# Side-chain swaps in a nanobody against a Listeria OB-fold protein

The target was an OB-fold domain-containing protein from Listeria, or possibly one domain of it.

Target sequence: MNLFLDGGAFSLYEYIKGTVTDISPEYIVIETGHIGYQIITGNPFSFSSLEGKETKVYLYQHVREDNISLFGFQTSEERYLFKKIAWRVWNWTEKCIGDYCCG

Starting nanobody, numbered sequentially along the chain: QVQLQESGGGLVQPGGSLRLSCAASGSIDDIYYMGWYRQPPGKQREWVATIYSDGDIYYADSVKGRFAISRDNAKNTVYLQMNDLKPEDTAVYYCNARALFRRSWGQGTQVTVSS

All structures and binding outcomes here were predicted by computer, not measured.

## Trial 1: D29S

Asp29, in the binder's CDR1, made a backbone-to-backbone hydrogen bond with target Arg88. Swapping it for serine reduced predicted binding, so the starting design remained the parent. Ser29 only grazed target Cys101, and the binder shifted, pulling its Tyr32 off target Thr41 and Gly42. Those indirect losses may explain the decline.

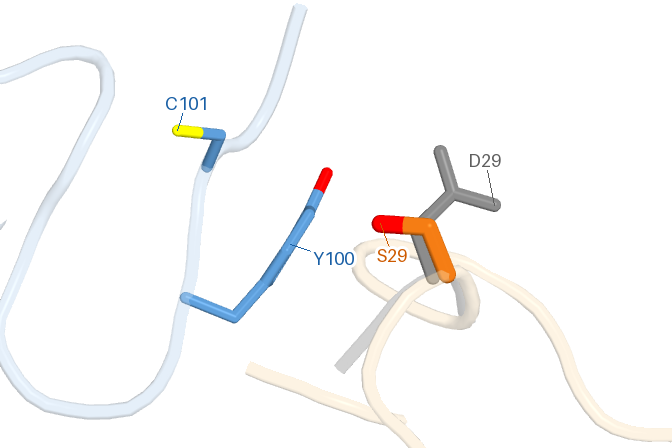
D29S near target Tyr100 and Cys101, with the parent overlaid on the new pose, the old side chain gray, the new one orange and target residues blue. These views use one predicted model apiece and draw its polar contacts as dashes; a bond that most other predictions lack is treated as absent in the text.

## Trial 2: R102D and R103L

In CDR3, Arg102 sat near the likewise positive target Arg64, while Arg103 formed a salt bridge with target Glu26. Together, the swaps improved predicted binding and were carried forward.

In a shifted pose, Asp102 formed a salt bridge with Arg64. Leu103 hardly reached Glu26, but binder Tyr33 now packed against that glutamate and binder Asn96 hydrogen-bonded to it. Turning repulsion into attraction plausibly helped, although neither swap was tested alone.

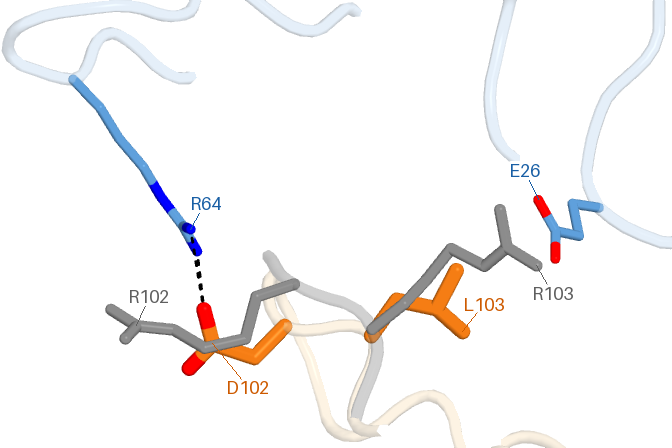
R102D and R103L with target Arg64 and Glu26, the parent overlaid on the new pose.

## Trial 3: L103Y

The parent's Leu103 lay at the fringe of target Glu26. Tyrosine here was predicted to diminish binding and was dropped. It packed against Glu26 and hydrogen-bonded to it, but the pose moved, and binder Tyr33 and Asn96 lost their hold on that residue. The new contacts apparently displaced more useful ones.

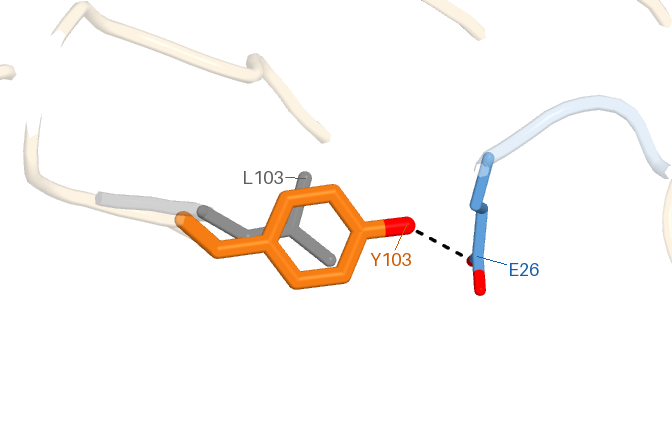
L103Y beside target Glu26, with the parent superimposed on the new pose.

## Trial 4: Y33N

Tyr33 of CDR1 rested against target Glu26. With asparagine in its place, predicted binding was greatly reduced. Asn33 merely brushed target Pro25, Glu26 and Trp90, and the repositioned binder lost contacts with target Ile40, Asn43 and Phe82. The large ring had probably helped set the binder's orientation.

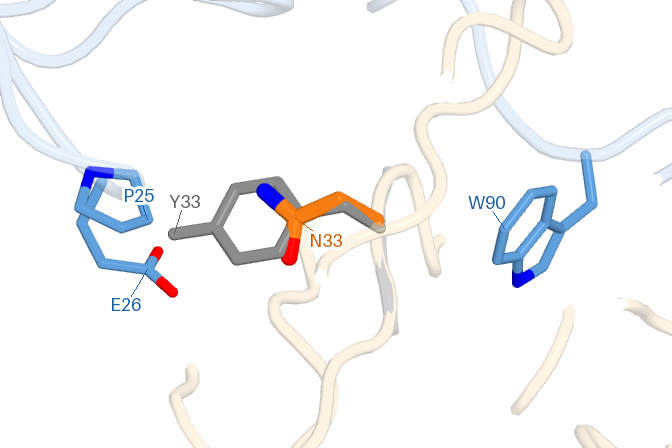
Y33N among target Pro25, Glu26 and Trp90, overlaid in the new pose.

## Trial 5: Y52N, L100I and D102H

Tyr52 of CDR2 hydrogen-bonded to the backbone of target Pro25 and lay along target Gly42 to Phe45. In CDR3, Leu100 touched target Phe82, Ile85 and Val89, and Asp102 paired with target Arg64. The combination sharply reduced predicted binding. No reliable bound arrangement emerged, so the effects of removing a ring, reshaping a hydrophobic side chain and losing a charge could not be separated.

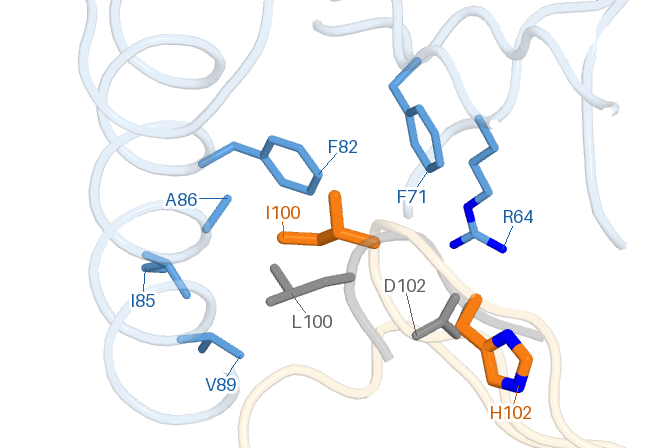
L100I and D102H placed on the parent's pose, near target Arg64, Phe82, Ile85 and Val89.

## Trial 6: Y33S

Serine replaced binder Tyr33, which packed against target Glu26. This was predicted to diminish binding severely. Ser33 made only glancing contact with target Trp90, and the binder moved, losing hydrogen bonds to target Glu26 and Asn43. As with asparagine, a small polar group seemed unable to stand in for the ring.

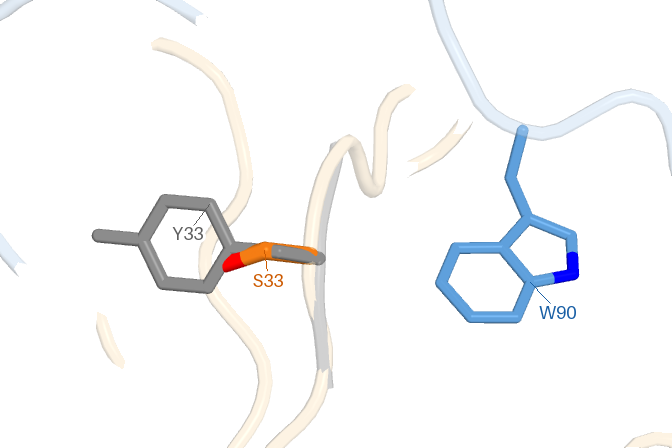
Y33S near target Trp90, overlaid in the new pose.

## Trial 7: F101R

Phe101 of CDR3 nestled among target Tyr60, His62, Phe71, Phe82 and Ala86, with a backbone hydrogen bond to target Arg64. Arginine greatly reduced predicted binding, and the variant could not be placed with confidence. A positive charge was probably ill suited to this largely aromatic pocket beside Arg64.

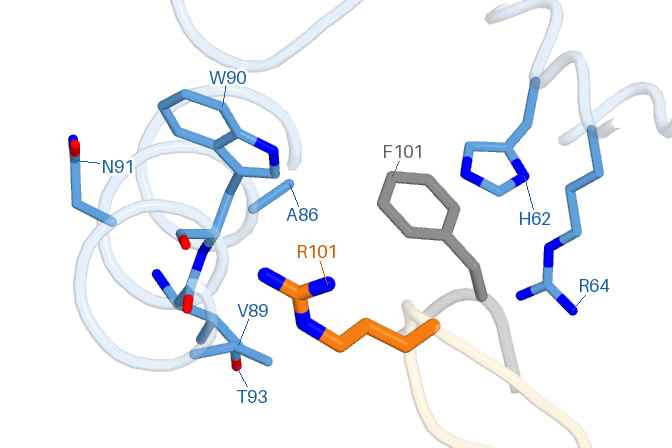
F101R placed on the parent's pose, with target residues including His62, Arg64 and Ala86.

## Trial 8: Y32F

In the parent's CDR1, Tyr32 leaned on target Phe82. Predicted binding was essentially unchanged by phenylalanine, and the parent stayed. Phe32 kept the same contact, suggesting that the hydroxyl contributed little.

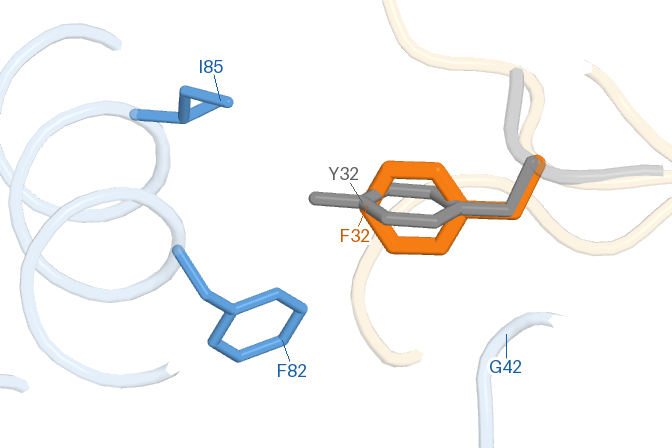
Y32F with target Gly42, Phe82 and Ile85.

## Trial 9: Y32W

The same binder tyrosine, against target Phe82, was next swapped for tryptophan. This was predicted to boost binding, and the variant became the parent. Trp32 retained Phe82 and also reached target Ile40, Thr41, Gly42, Phe71 and Phe73. The broader indole likely filled this mostly hydrophobic patch better, outweighing the loss of binder Phe101's backbone hydrogen bond to target Arg64.

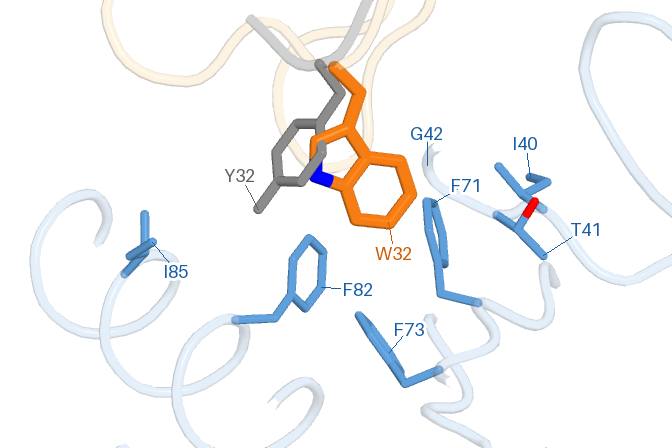
Y32W among target residues including Ile40, Gly42, Phe71, Phe73 and Phe82.

## Trial 10: I31F

Ile31 of CDR1 had no consistent contact with the target. Phenylalanine left predicted binding about the same and was not adopted in this trial. It found no lasting partner either, so its extra surface presumably went unused.

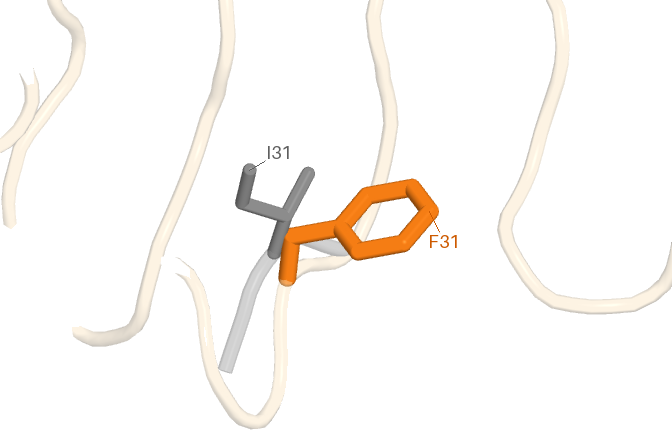
I31F, with no target residue close enough to draw.

## Trial 11: D29E, I31F and D54N

In the parent, Asp29 and Ile31 made no stable target contact, while Asp54 of CDR2 hydrogen-bonded to target Asn43. Predicted binding was effectively unchanged, and the parent was retained. Glu29 and Phe31 remained unengaged, and Asn54 only skimmed Asn43, suggesting that these positions bore little of the load.

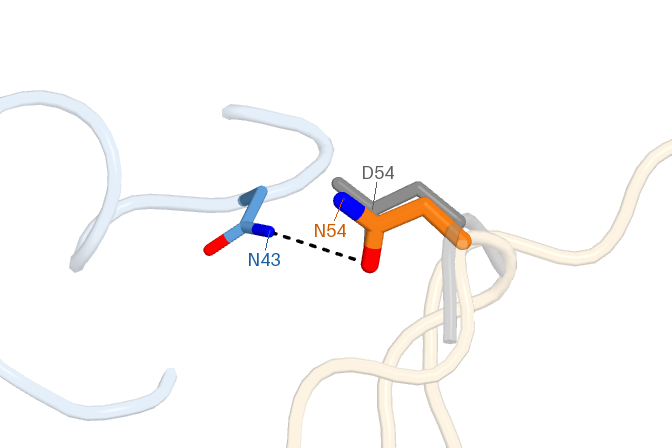
D54N from the triple swap, beside target Asn43.

## Trial 12: D54N

Binder Asp54, hydrogen-bonded to target Asn43, was now swapped alone. Predicted binding held level, leaving the parent in place. The bond gave way to a faint contact and appeared dispensable, perhaps because water competes well for such polar groups.

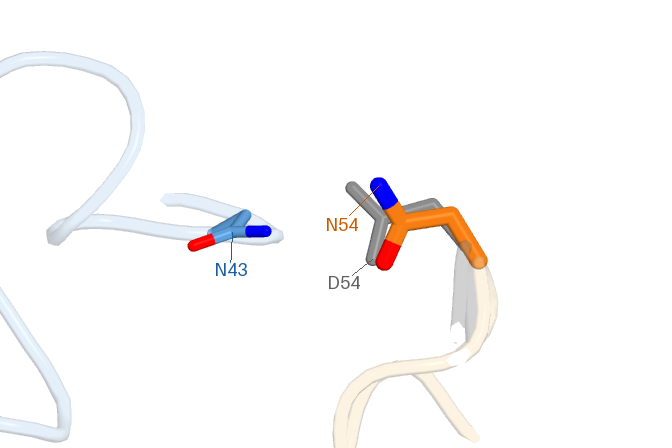
D54N alone, beside target Asn43.

## Trial 13: R98L, F101N and L103M

Within CDR3, Arg98 packed against target Ile40, Phe101 filled the aromatic pocket, and Leu103 grazed target Glu26. Predicted binding was strongly reduced. In an altered pose, Leu98 and Met103 scarcely met their partners. Asn101 hydrogen-bonded to target His62 and Arg64 but lacked the ring's contacts with target Tyr60, Phe71, Phe82 and Ala86. Lost hydrophobic packing was a plausible cause, though no single swap could be blamed.

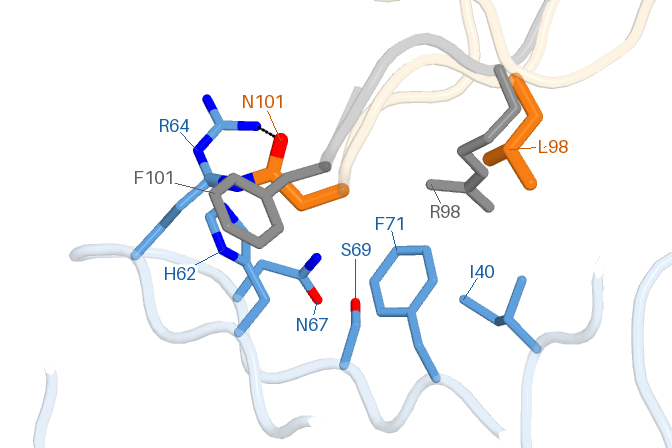
R98L and F101N near target Ile40, His62, Arg64 and Phe71, overlaid in the new pose.

## Trial 14: Y52L and R98N

Binder Tyr52 spanned target Pro25 and the stretch from Gly42 to Phe45, while binder Arg98 lay against target Ile40. The pair of swaps was predicted to diminish binding greatly. With no dependable pose, there were no contacts to explain the result or divide it between them.

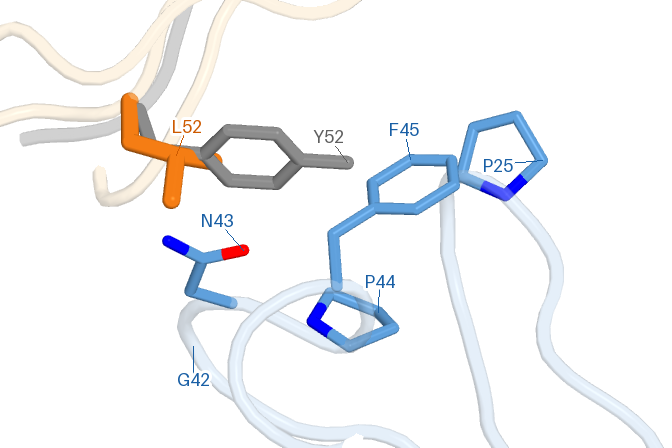
Y52L placed on the parent's pose, near target Pro25 and Gly42 to Phe45.

## Trial 15: Y52H

Histidine replaced binder Tyr52, which bonded to the target's Pro25 backbone and covered Gly42 to Phe45. Predicted binding was much reduced. His52 hydrogen-bonded to the Gly42 backbone and packed against Asn43, but lost Pro25, Pro44 and Phe45. Hydrogen bonds from binder Asp54 and Asn96 also disappeared. The smaller, more polar ring probably could not span this surface.

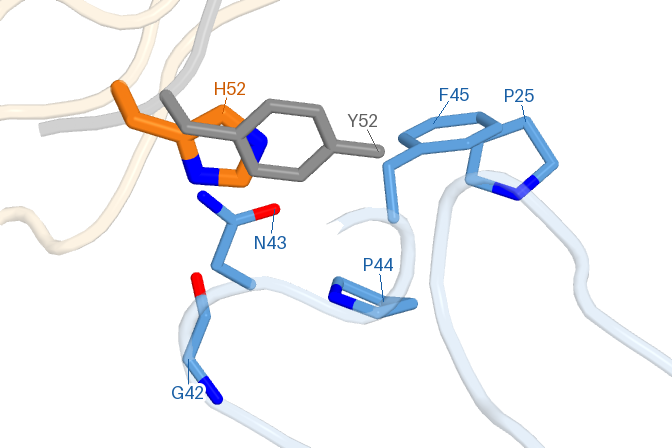
Y52H with target Pro25 and Gly42 to Phe45.

## Trial 16: Y52N

Binder Tyr52, lying across that same surface, was swapped for asparagine alone. Again predicted binding was steeply reduced. Asn52 only brushed target Gly42 and Asn43, and new contacts between binder Tyr58 and target Asn43 did not compensate. This too suggested a need for tyrosine's reach and flat face.

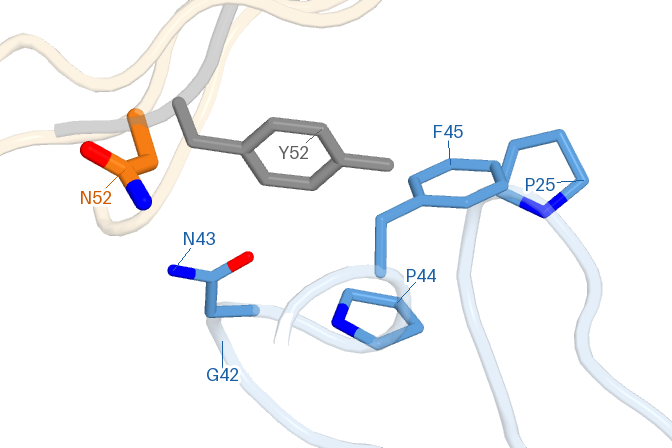
Y52N with target Pro25 and Gly42 to Phe45.

## Trial 17: I31F, D54N and A99V

Neither Ile31 in CDR1 nor Ala99 in CDR3 touched the target consistently, while binder Asp54 hydrogen-bonded to target Asn43. Predicted binding was improved, and all three swaps were kept.

Phe31 and Val99 made no lasting target contact, and Asn54 hardly met Asn43, so the contacts did not explain the gain. Since I31F and D54N had been neutral earlier, Val99 may have mattered, perhaps by steadying CDR3, but it was never tested alone.

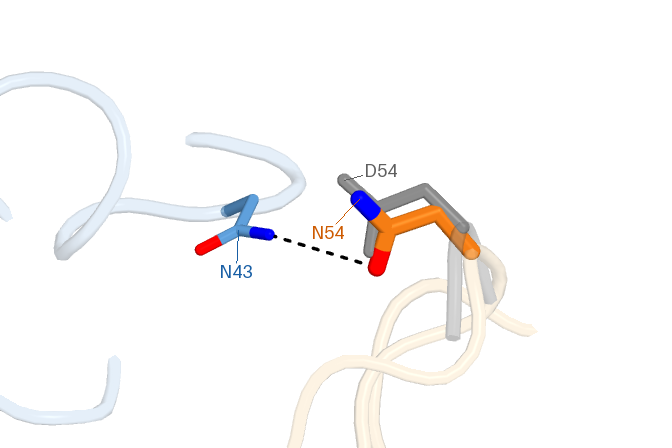
D54N in this combination, beside target Asn43.

## Trial 18: Y52F and F101T

Binder Tyr52 bonded to target Pro25 and covered Gly42 to Phe45, while binder Phe101 occupied the aromatic pocket. Swapping both greatly reduced predicted binding. Phe52 preserved the packing but lost the hydrogen bond. Thr101 still touched target His62, Phe71 and Phe82 but fell short of Tyr60 and Ala86. Either loss, or both, could have been responsible.

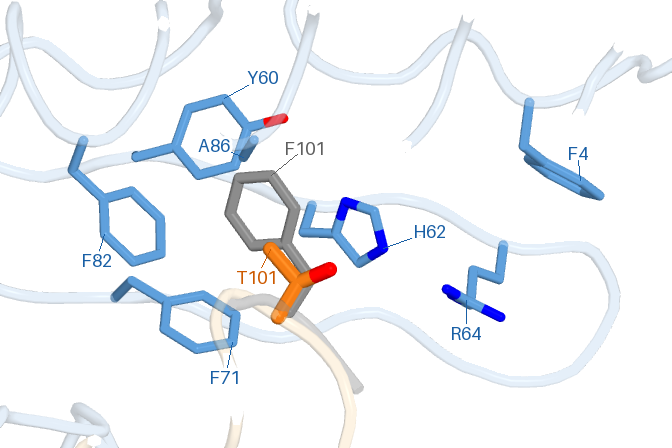
F101T among target residues including Tyr60, His62, Phe71, Phe82 and Ala86.

## The final design and what the target favored

The best design came from trial 17 and carried I31F, Y32W, D54N, A99V, R102D and R103L. Its interface was confidently modelled, and its predicted binding was greatly improved over the start.

Final sequence: QVQLQESGGGLVQPGGSLRLSCAASGSIDDFWYMGWYRQPPGKQREWVATIYSNGDIYYADSVKGRFAISRDNAKNTVYLQMNDLKPEDTAVYYCNARVLFDLSWGQGTQVTVSS

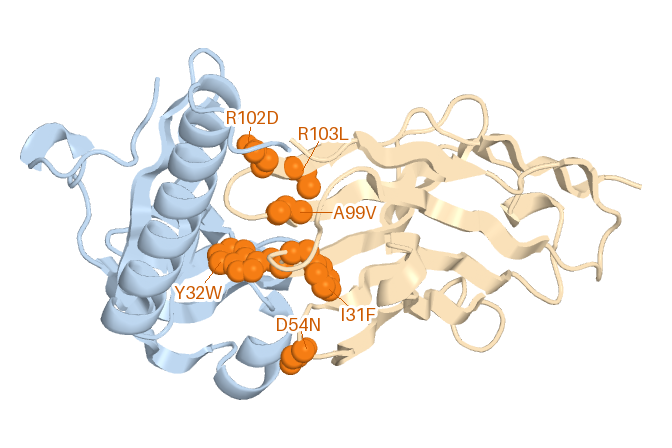
The final complex, with the target pale blue, the binder pale orange and side chains that differ from the start as orange spheres.

The predictions favored large aromatic side chains at four binder positions. Tryptophan at 32 covered the target patch around Ile40, Phe71 and Phe82, and tyrosine at 33 lay against target Glu26. Tyrosine at 52 reached from target Pro25 across Gly42 to Phe45, and phenylalanine at 101 filled the pocket by target Tyr60 and His62. Every variant that put a smaller or charged residue at 33, 52 or 101 fared far worse, even when it gained hydrogen bonds.

Opposite target Arg64, the predictions preferred aspartate to arginine at binder position 102, in combination with leucine at 103. Binder Leu100 added hydrophobic packing, Trp47 and Tyr58 met target Phe45, and Tyr37 and Asn96 hydrogen-bonded to target Glu26, though none of these was tested individually. Binder positions 31 and 54 tolerated the swaps tried. Serine at 29 and tyrosine at 103 were disfavored, probably because they moved the binder at the expense of contacts it already had.